Scientist: What is the target, and where does the binder sit?

Colleague: It is a SpoIIAA-like protein from Pseudomonadota. The binder, a nanobody, covers a helical surface and a neighboring strand. All structures and outcomes here are computed, with no experiment behind them.

Scientist: The target sequence is MIAILPAPPHLAAFRFDGLLSGEDFDVCVGEVERRLATQPRINLFCDMTRHGGITLDALAKDMRYAFGHFGELGRYARCAIVTDRPWIAAIAGVEDAMLSHTEMRCFAPAQREAAMAWAREVPSGPR

The starting nanobody, our first lead, is QVQLQESGGGLVQAGGSLRLSCAASGRTDGLEAMAWFRQTPGKEREFVAAIDESDGYTLYADSVKGRLTISRGNAKNTVSLQMNVLKPDDTAVYYCAAFWDEDGRIEPYWGQGTQVTVSS

The two are predicted to dock like this:
């Protein structure tokens, strides 16, 4: 299950709960597309502390597949990831060329509010 | 100031083994994980293996599962990579990475790399 979290127009925010399906990722893509319809660049916030039945590596690969196109176009300014092993997400960021135009930060669960505050800031950089 | 020192690289025949080691120094707290990456000329740096420093949880690239083993070293803030049944395709510069907590963010620090050459 994926929950869309309340966010300003420049932010697409998600919480990943339990087992995830292709339909759940379609929900994420739809939300990103809706925000990009009116915003030249957006921020992302992903809370992965409640996911189940999938490794963080597999989840990161699925998200890259779902969102990589807009990342390669420079449409993401910031990506905040909250997870119990933030170093896995940091490793994925090192390898992932789709995030070459995106500032990514990985946070432990105790820093969830700091992650959200950072992700809510209005994107800077090219329009 | 974090510094990483790799050792154990060298020339080996195909089918042989090497053990790489890495030690991170300059900080006493905040190390979350250590990892190995590798790079061949003209290609992007590739993830190989990582280990959580607190509980030993490991992550491997699919290309190396069953042949390469990451483990925590004998000293704190150290990691080893046991490399078995080496192939010419494993020839690369191997980089150690340390992932530190920087004010709630996880940031990578890199070693200078050690050359592994597998001859046929």
């Amino acid at each position: 299950m994926i929950a869309i979290l309340p966010a300003p127009p420049h932010l697409a925010a998600f919480r990943f709960d339990g087992l995830l399906s292709g339909e759940d990722f379609d929900v994420c893509v739809g939300e990103v597309e809706r925000r990009l319809a009116t915003q030249p660049r957006i921020n992302l916030f992903c809370d992965m502390t409640r996911h189940g039945g999938i490794t963080l590596d597999a989840l990161a690969k699925d998200m890259r597949y779902a969102f990589g196109h807009f990342g390669e176009l420079g449409r993401y300014a910031r990506c905040a990831i909250v997870t119990d092993r933030p170093w896995i997400a940091a490793i994925a960021g090192v390898e992932d060329a789709m995030l070459s135009h995106t500032e990514m930060r990985c946070f432990a669960p105790a820093q969830r509010e700091a992650a959200m505050a950072w992700a809510r800031e209005v994107p800077s950089g090219p329009r | 100031q974090v510094q990483l020192q790799e050792s154990g690289g060298g020339l080996v025949q195909a089918g042989g083994s090497l053990r790489l080691s890495c030690a991170a120094s300059g900080r006493t707290d905040g190390l979350e994980a250590m990892a190995w990456f590798r790079q061949t000329p003209g290609k992007e740096r590739e993830f190989v293996a990582a280990i959580d420093e607190s509980d030993g949880y490991t992550l491997y690239a699919d290309s190396v599962k069953g042949r390469l083993t990451i483990s925590r070293g004998n000293a704190k803030n150290t990691v080893s990579l046991q490399m078995n049944v080496l192939k010419p395709d494993d020839t690369a510069v191997y980089y150690c990475a340390a992932f530190w907590d920087e004010d709630g963010r996880i940031e990578p620090y890199w070693g200078q790399g050690t050359q592994v050459t597998v001859s046929s």

Numbering runs sequentially along each chain, without an antibody scheme. Which direction does affinity move with p.Asp52Ser + p.Tyr57Asp?

Colleague: It is predicted to stay about level, so the lead stands. In CDR2, Ser52 still touches target Trp87 but loses aspartate's hydrogen bond to it and salt bridge to target Arg85. Binder Asp55 loses its bridge too. The new Asp57 pairs with Arg85, perhaps compensating, but gives up tyrosine's packing.

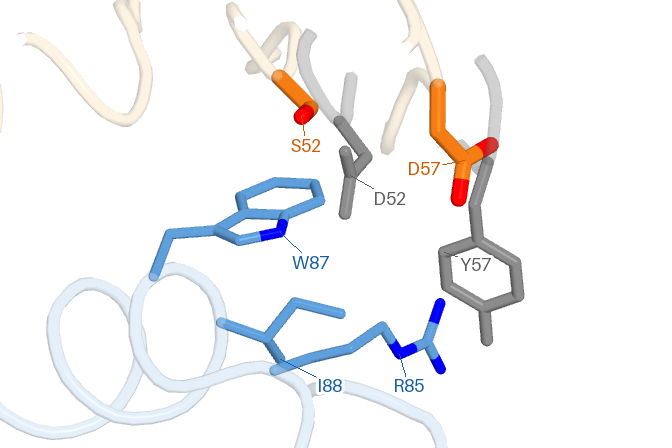
p.Asp52Ser + p.Tyr57Asp near target Arg85, Trp87 and Ile88, with old side chains gray, new ones orange and target residues blue. Only one of the repeated predictions is pictured each time, with dashes for its possible hydrogen bonds; the discussion ignores those that don't recur across predictions.

Scientist: What's the effect of p.Leu59Met + p.Ile106Thr?

Colleague: Negative, by prediction, with no reliable placement. In the current lead, binder Leu59 rests against target Trp87 and Ile88, while Ile106 in CDR3 covers target Pro86, Trp87 and Ala90. Smaller, polar threonine may suit that greasy patch poorly.

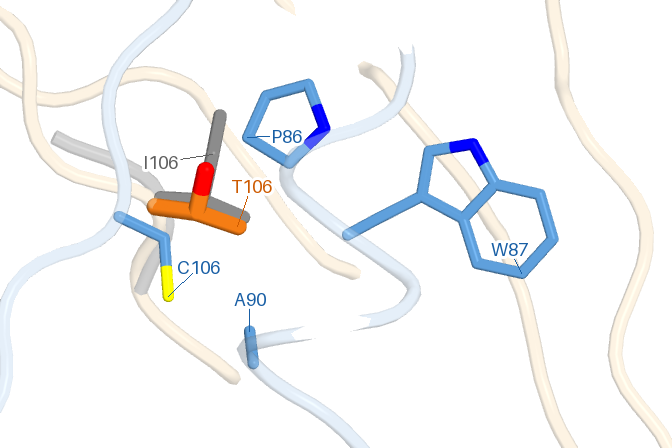
p.Ile106Thr laid onto the earlier pose, beside target Pro86, Trp87, Ala90 and Cys106.

Scientist: Quick check on p.Ala33Phe + p.Ile106Ser: gain, loss, or wash?

Colleague: A predicted loss, and the pose is uncertain. Ala33 in CDR1 lies against target Trp87, where phenylalanine may not fit, and serine removes most of Ile106's nonpolar surface. Either could be responsible.

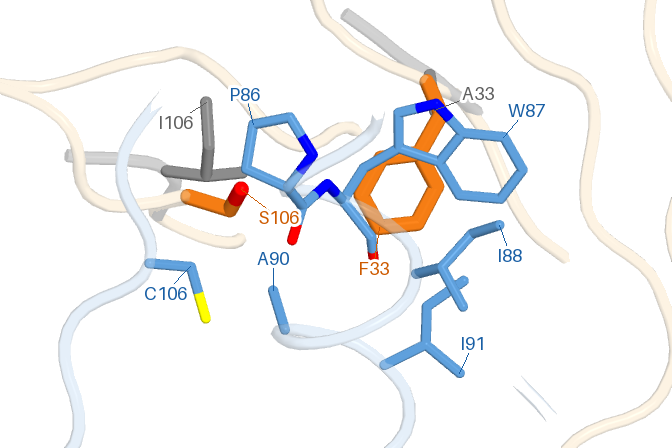
p.Ala33Phe + p.Ile106Ser superimposed on the earlier pose, near target Pro86, Trp87, Ala90 and Ile91.

Scientist: Which way does affinity go with p.Asp55Asn + p.Gly104Arg?

Colleague: Sharply downward in the prediction, without a trustworthy pose. Asparagine lacks the charge that pairs binder Asp55 with target Arg85. Gly104 only grazes the target around Phe107, and arginine there might be repelled by the target's nearby Arg105.

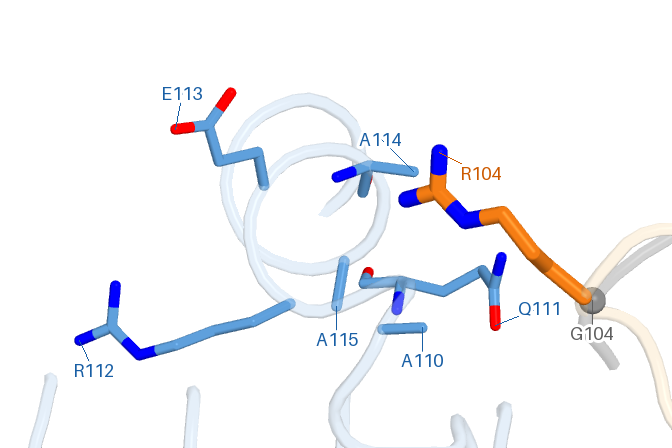
p.Gly104Arg laid onto the earlier pose, near target Gln111, Arg112 and Glu113.

Scientist: And the effect of p.Ala50Lys + p.Asp52Gln + p.Arg105Gln?

Colleague: Strongly negative as modelled, with no settled pose. Lysine puts a long, charged chain where binder Ala50 meets target Trp87, and Gln52 cannot form a salt bridge to target Arg85. Replacing the binder's Arg105 removes a like charge beside the target's Arg105, but any benefit is hidden.

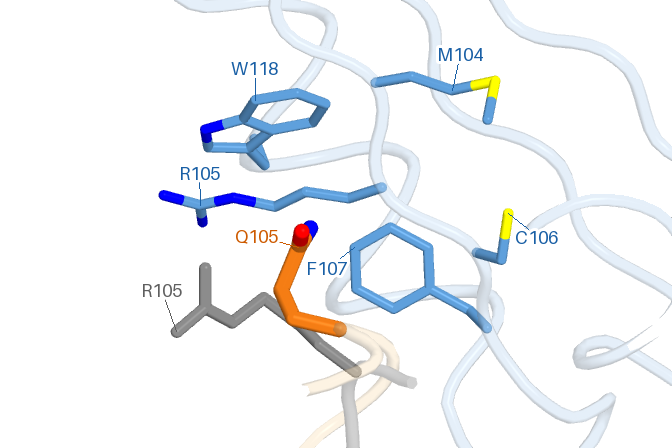
p.Arg105Gln overlaid on the earlier pose, beside target Arg105, Cys106 and Phe107.

Scientist: Is p.Ala33Leu + p.Ala50Gly + p.Leu59Phe a gain, loss, or wash?

Colleague: A large predicted loss, again with no dependable placement. All three original side chains touch target Trp87. Enlarging two and removing the third plausibly spoils the fit around its ring.

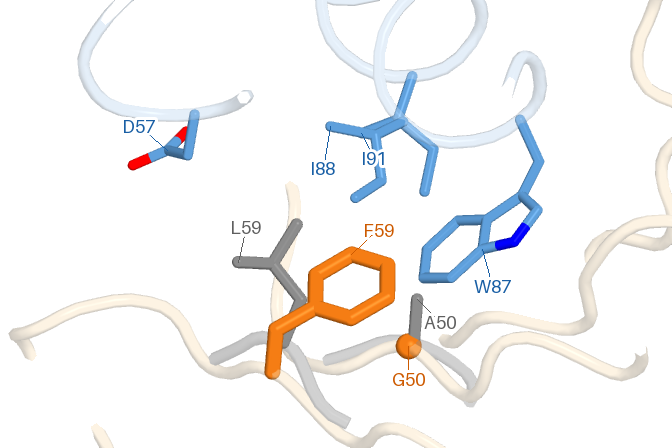
p.Ala50Gly + p.Leu59Phe laid onto the earlier pose, near target Trp87, Ile88 and Ile91.

Scientist: Where does affinity move with p.Phe99Trp + p.Gly104Leu?

Colleague: Hardly anywhere, by prediction, so we keep the starting design. In CDR3, Trp99 retains phenylalanine's contacts with target Ala90 and Ile91 and adds Trp87, while Leu104 reaches target Phe107. Binder Ile106 loses target Pro86 and Trp87, however, which may offset that.

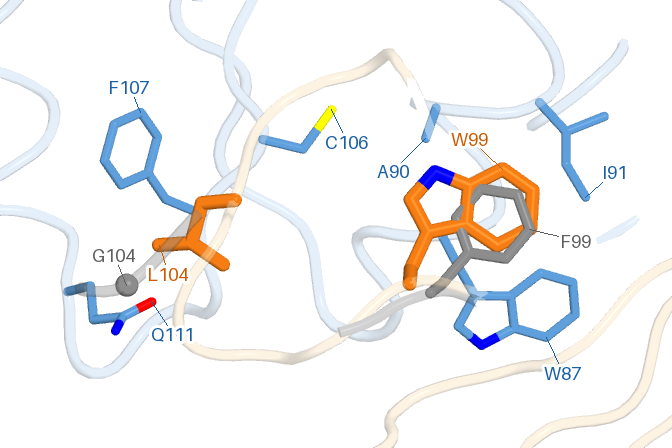
p.Phe99Trp + p.Gly104Leu beside target Trp87, Ala90, Ile91 and Phe107.

Scientist: What does p.Ala33Gly + p.Leu59Trp + p.Pro108Arg do?

Colleague: Negative is the prediction, and the pose is unreliable. Glycine removes Ala33's contact with target Trp87, and tryptophan may crowd the space Leu59 fills. Binder Pro108 only brushes target Val94, and its replacement cannot be judged separately.

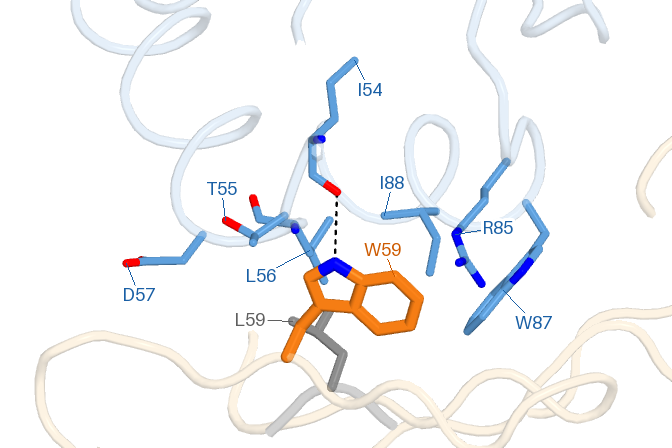
p.Leu59Trp near target Leu56, Asp57, Trp87 and Ile88.

Scientist: Gain, loss, or wash for p.Tyr57Gln + p.Gly104Phe?

Colleague: A predicted gain, making this the current lead. Gln57 trades tyrosine's packing on target Arg85 and Trp87 for contact with Leu56. Along that helix, binder Leu59 reaches target Ala60, and framework residues Asp62 and Lys65 form salt bridges to target Lys61 and Asp57, respectively. Phe104 lies against target Arg105 and Phe107, its backbone hydrogen-bonding to target Cys106. The interface broadens at both ends, and either replacement could matter.

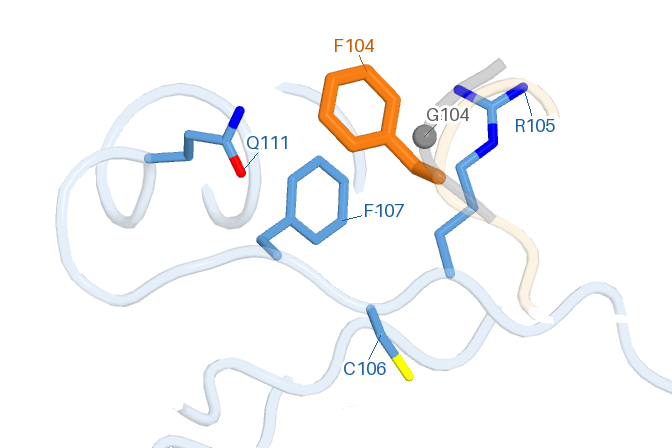
p.Gly104Phe with the old binder laid onto the new pose, beside target Arg105, Cys106 and Phe107.

Scientist: Which direction does affinity take with p.Glu53Met + p.Gln57Tyr + p.Phe99Leu?

Colleague: Downward, as computed. Binder position 53 makes no lasting contact either way, and Leu99 swaps target Ala90 for Trp87 while keeping Ile91. Tyr57 returns to target Arg85 and Trp87, and the contacts with target Leu56, Ala60 and Lys61 disappear, possibly explaining the drop.

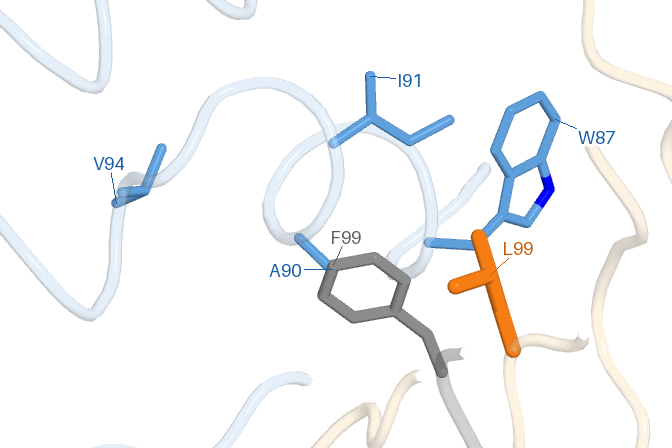
p.Phe99Leu near target Trp87, Ala90, Ile91 and Val94.

Scientist: What's the effect of p.Asp55Gln + p.Phe99Tyr + p.Phe104Gln?

Colleague: Strongly negative, by prediction. Neutral Gln55 loses the salt bridge to target Arg85, and binder Asp52 loses its hydrogen bond to Trp87. Tyr99 shifts from target Ala90 to Trp87. Gln104 still meets target Phe107, but loses the Arg105 packing and the backbone bond to Cys106. Two anchors seem to loosen together.

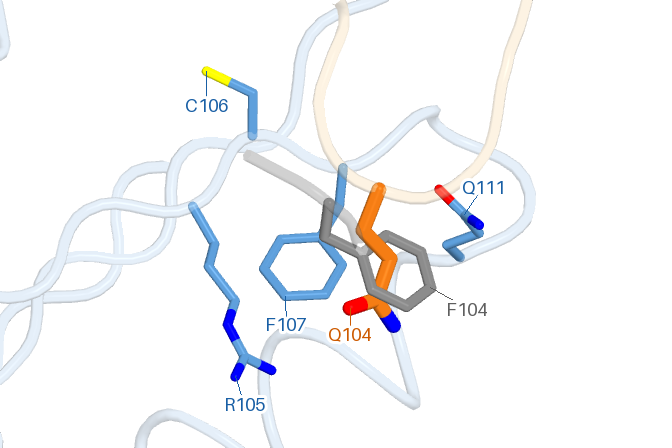
p.Phe104Gln beside target Arg105, Cys106, Phe107 and Gln111.

Scientist: Quick check on p.Gln57Tyr + p.Pro108Arg: gain, loss, or wash?

Colleague: A modelled loss. Arg108 only skims target Ala90 and Val94. Tyr57 again leaves target Leu56 for Arg85 and Trp87, and the Ala60 and Lys61 contacts go too. That repeated pattern suggests tyrosine draws the binder away from that helix.

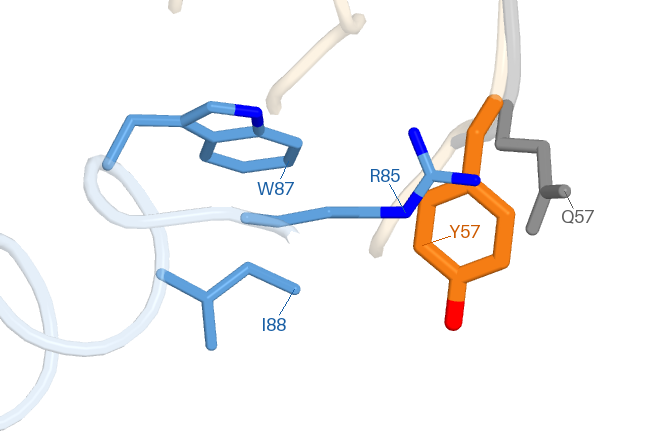
p.Gln57Tyr with the old binder laid onto the new pose, near target Arg85, Trp87 and Ile88.

Scientist: Which way does affinity move with p.Phe99Leu + p.Asp101Leu + p.Pro108Arg?

Colleague: Upward in the prediction, and this becomes the current lead. Leu99 contacts target Trp87 and Ile91, and Leu101 grazes target Pro86, where aspartate had no stable contact. Arg108 now donates a hydrogen bond to target Ala90's backbone. Binder Ile106 regains Trp87 and the repulsion between the two Arg105 residues eases, although the bridge to target Lys61 is lost. Leu99 and Arg108 each appeared in losing variants with Tyr57, so context seems to matter.

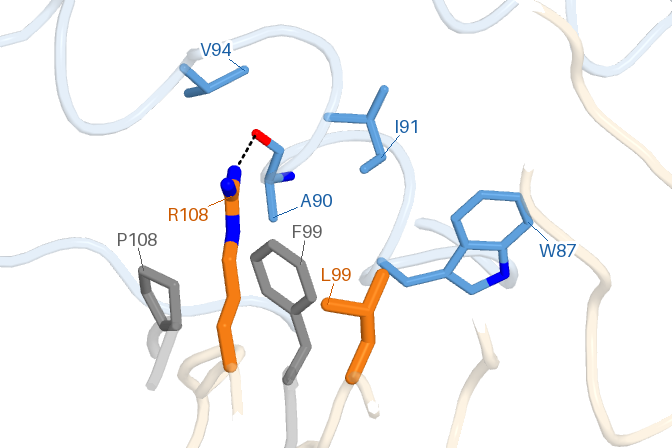
p.Phe99Leu + p.Pro108Arg beside target Trp87, Ala90, Ile91 and Val94.

Scientist: The effect of p.Glu32Gln + p.Trp100Ile + p.Ile106Met?

Colleague: Positive, as predicted, so all three carry forward. Gln32 in CDR1 keeps glutamate's contact with target Trp87 and adds Pro86, a nonpolar spot that may prefer an uncharged neighbor. Met106 covers target Pro86, Trp87 and Ala90 as isoleucine does, and binder Leu59 gains target Ile91. Position 100 makes no persistent contact, so contacts don't reveal its contribution.

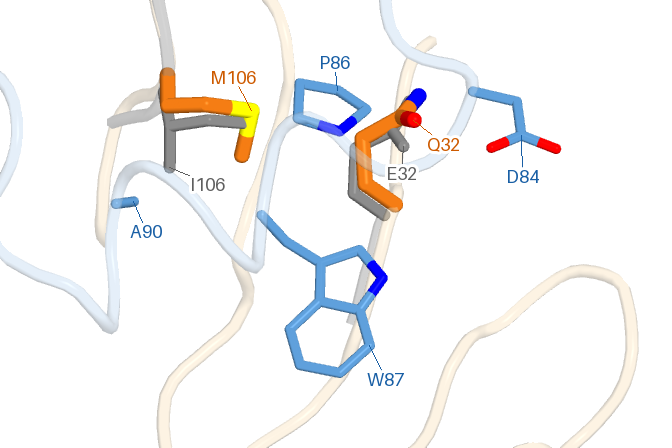
p.Glu32Gln + p.Ile106Met near target Pro86, Trp87 and Ala90.

Scientist: Gain, loss, or wash with p.Gln32Leu + p.Asp52Glu + p.Leu101His?

Colleague: A large predicted loss, with no credible pose. Binder positions 32 and 101 both border target Pro86. Glutamate keeps Asp52's charge, but its extra length may upset the bonds to target Arg85 and Trp87. The three effects cannot be separated.

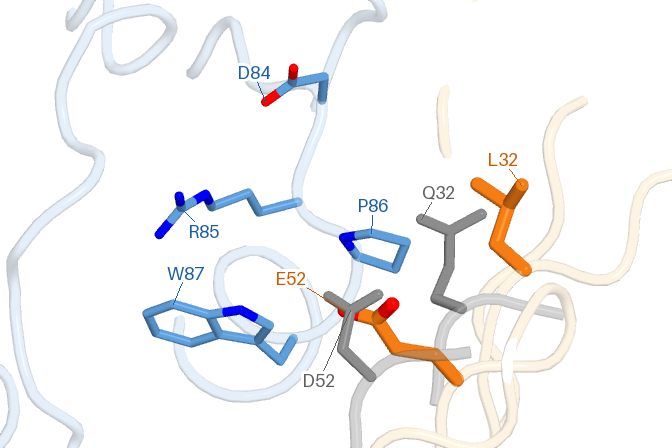
p.Asp52Glu + p.Gln32Leu near target Arg85, Pro86 and Trp87.

Scientist: Which design comes out best overall?

Colleague: The one carrying p.Glu32Gln + p.Tyr57Gln + p.Phe99Leu + p.Trp100Ile + p.Asp101Leu + p.Gly104Phe + p.Ile106Met + p.Pro108Arg. It is predicted to bind far better than the start, with a confidently modelled interface.

Its sequence is QVQLQESGGGLVQAGGSLRLSCAASGRTDGLQAMAWFRQTPGKEREFVAAIDESDGQTLYADSVKGRLTISRGNAKNTVSLQMNVLKPDDTAVYYCAALILEDFRMERYWGQGTQVTVSS

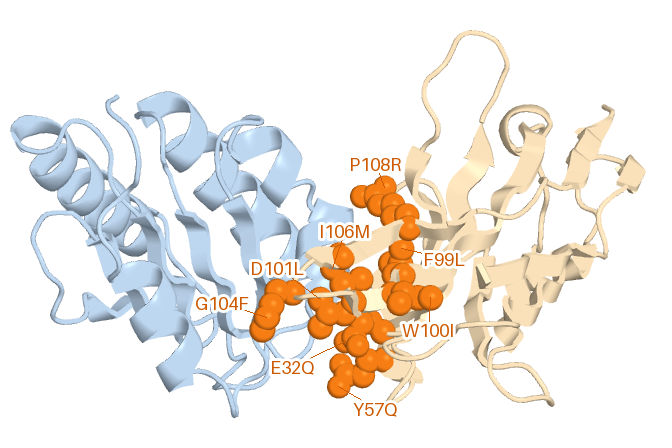
The final complex, with the target pale blue, the binder pale orange and side chains that differ from the start as orange spheres.

Scientist: So what does this target want from a binder?

Colleague: The predictions favor a close, mostly nonpolar fit around target Pro86, Trp87, Ala90 and Ile91. The binder supplies it with small alanines at 33 and 50, leucines at 59 and 99, methionine or isoleucine at 106, and framework Phe37 and Phe47. Binder Asp52 and Asp55 answer target Arg85's charge.

At the edges, they favor binder Gln57 against target Leu56, Phe104 along the strand at target Phe107, and Arg108 reaching target Ala90's backbone. Binder Lys65 and Arg105 pair with target Asp57 and Glu103, respectively.

Since replacements come in groups, the cautions are inferences: avoid bulk at binder positions 33 and 50, aromatic rings at 59, small polar residues at 106, restoring Tyr57, and removing negative charge near target Arg85 without supplying it nearby.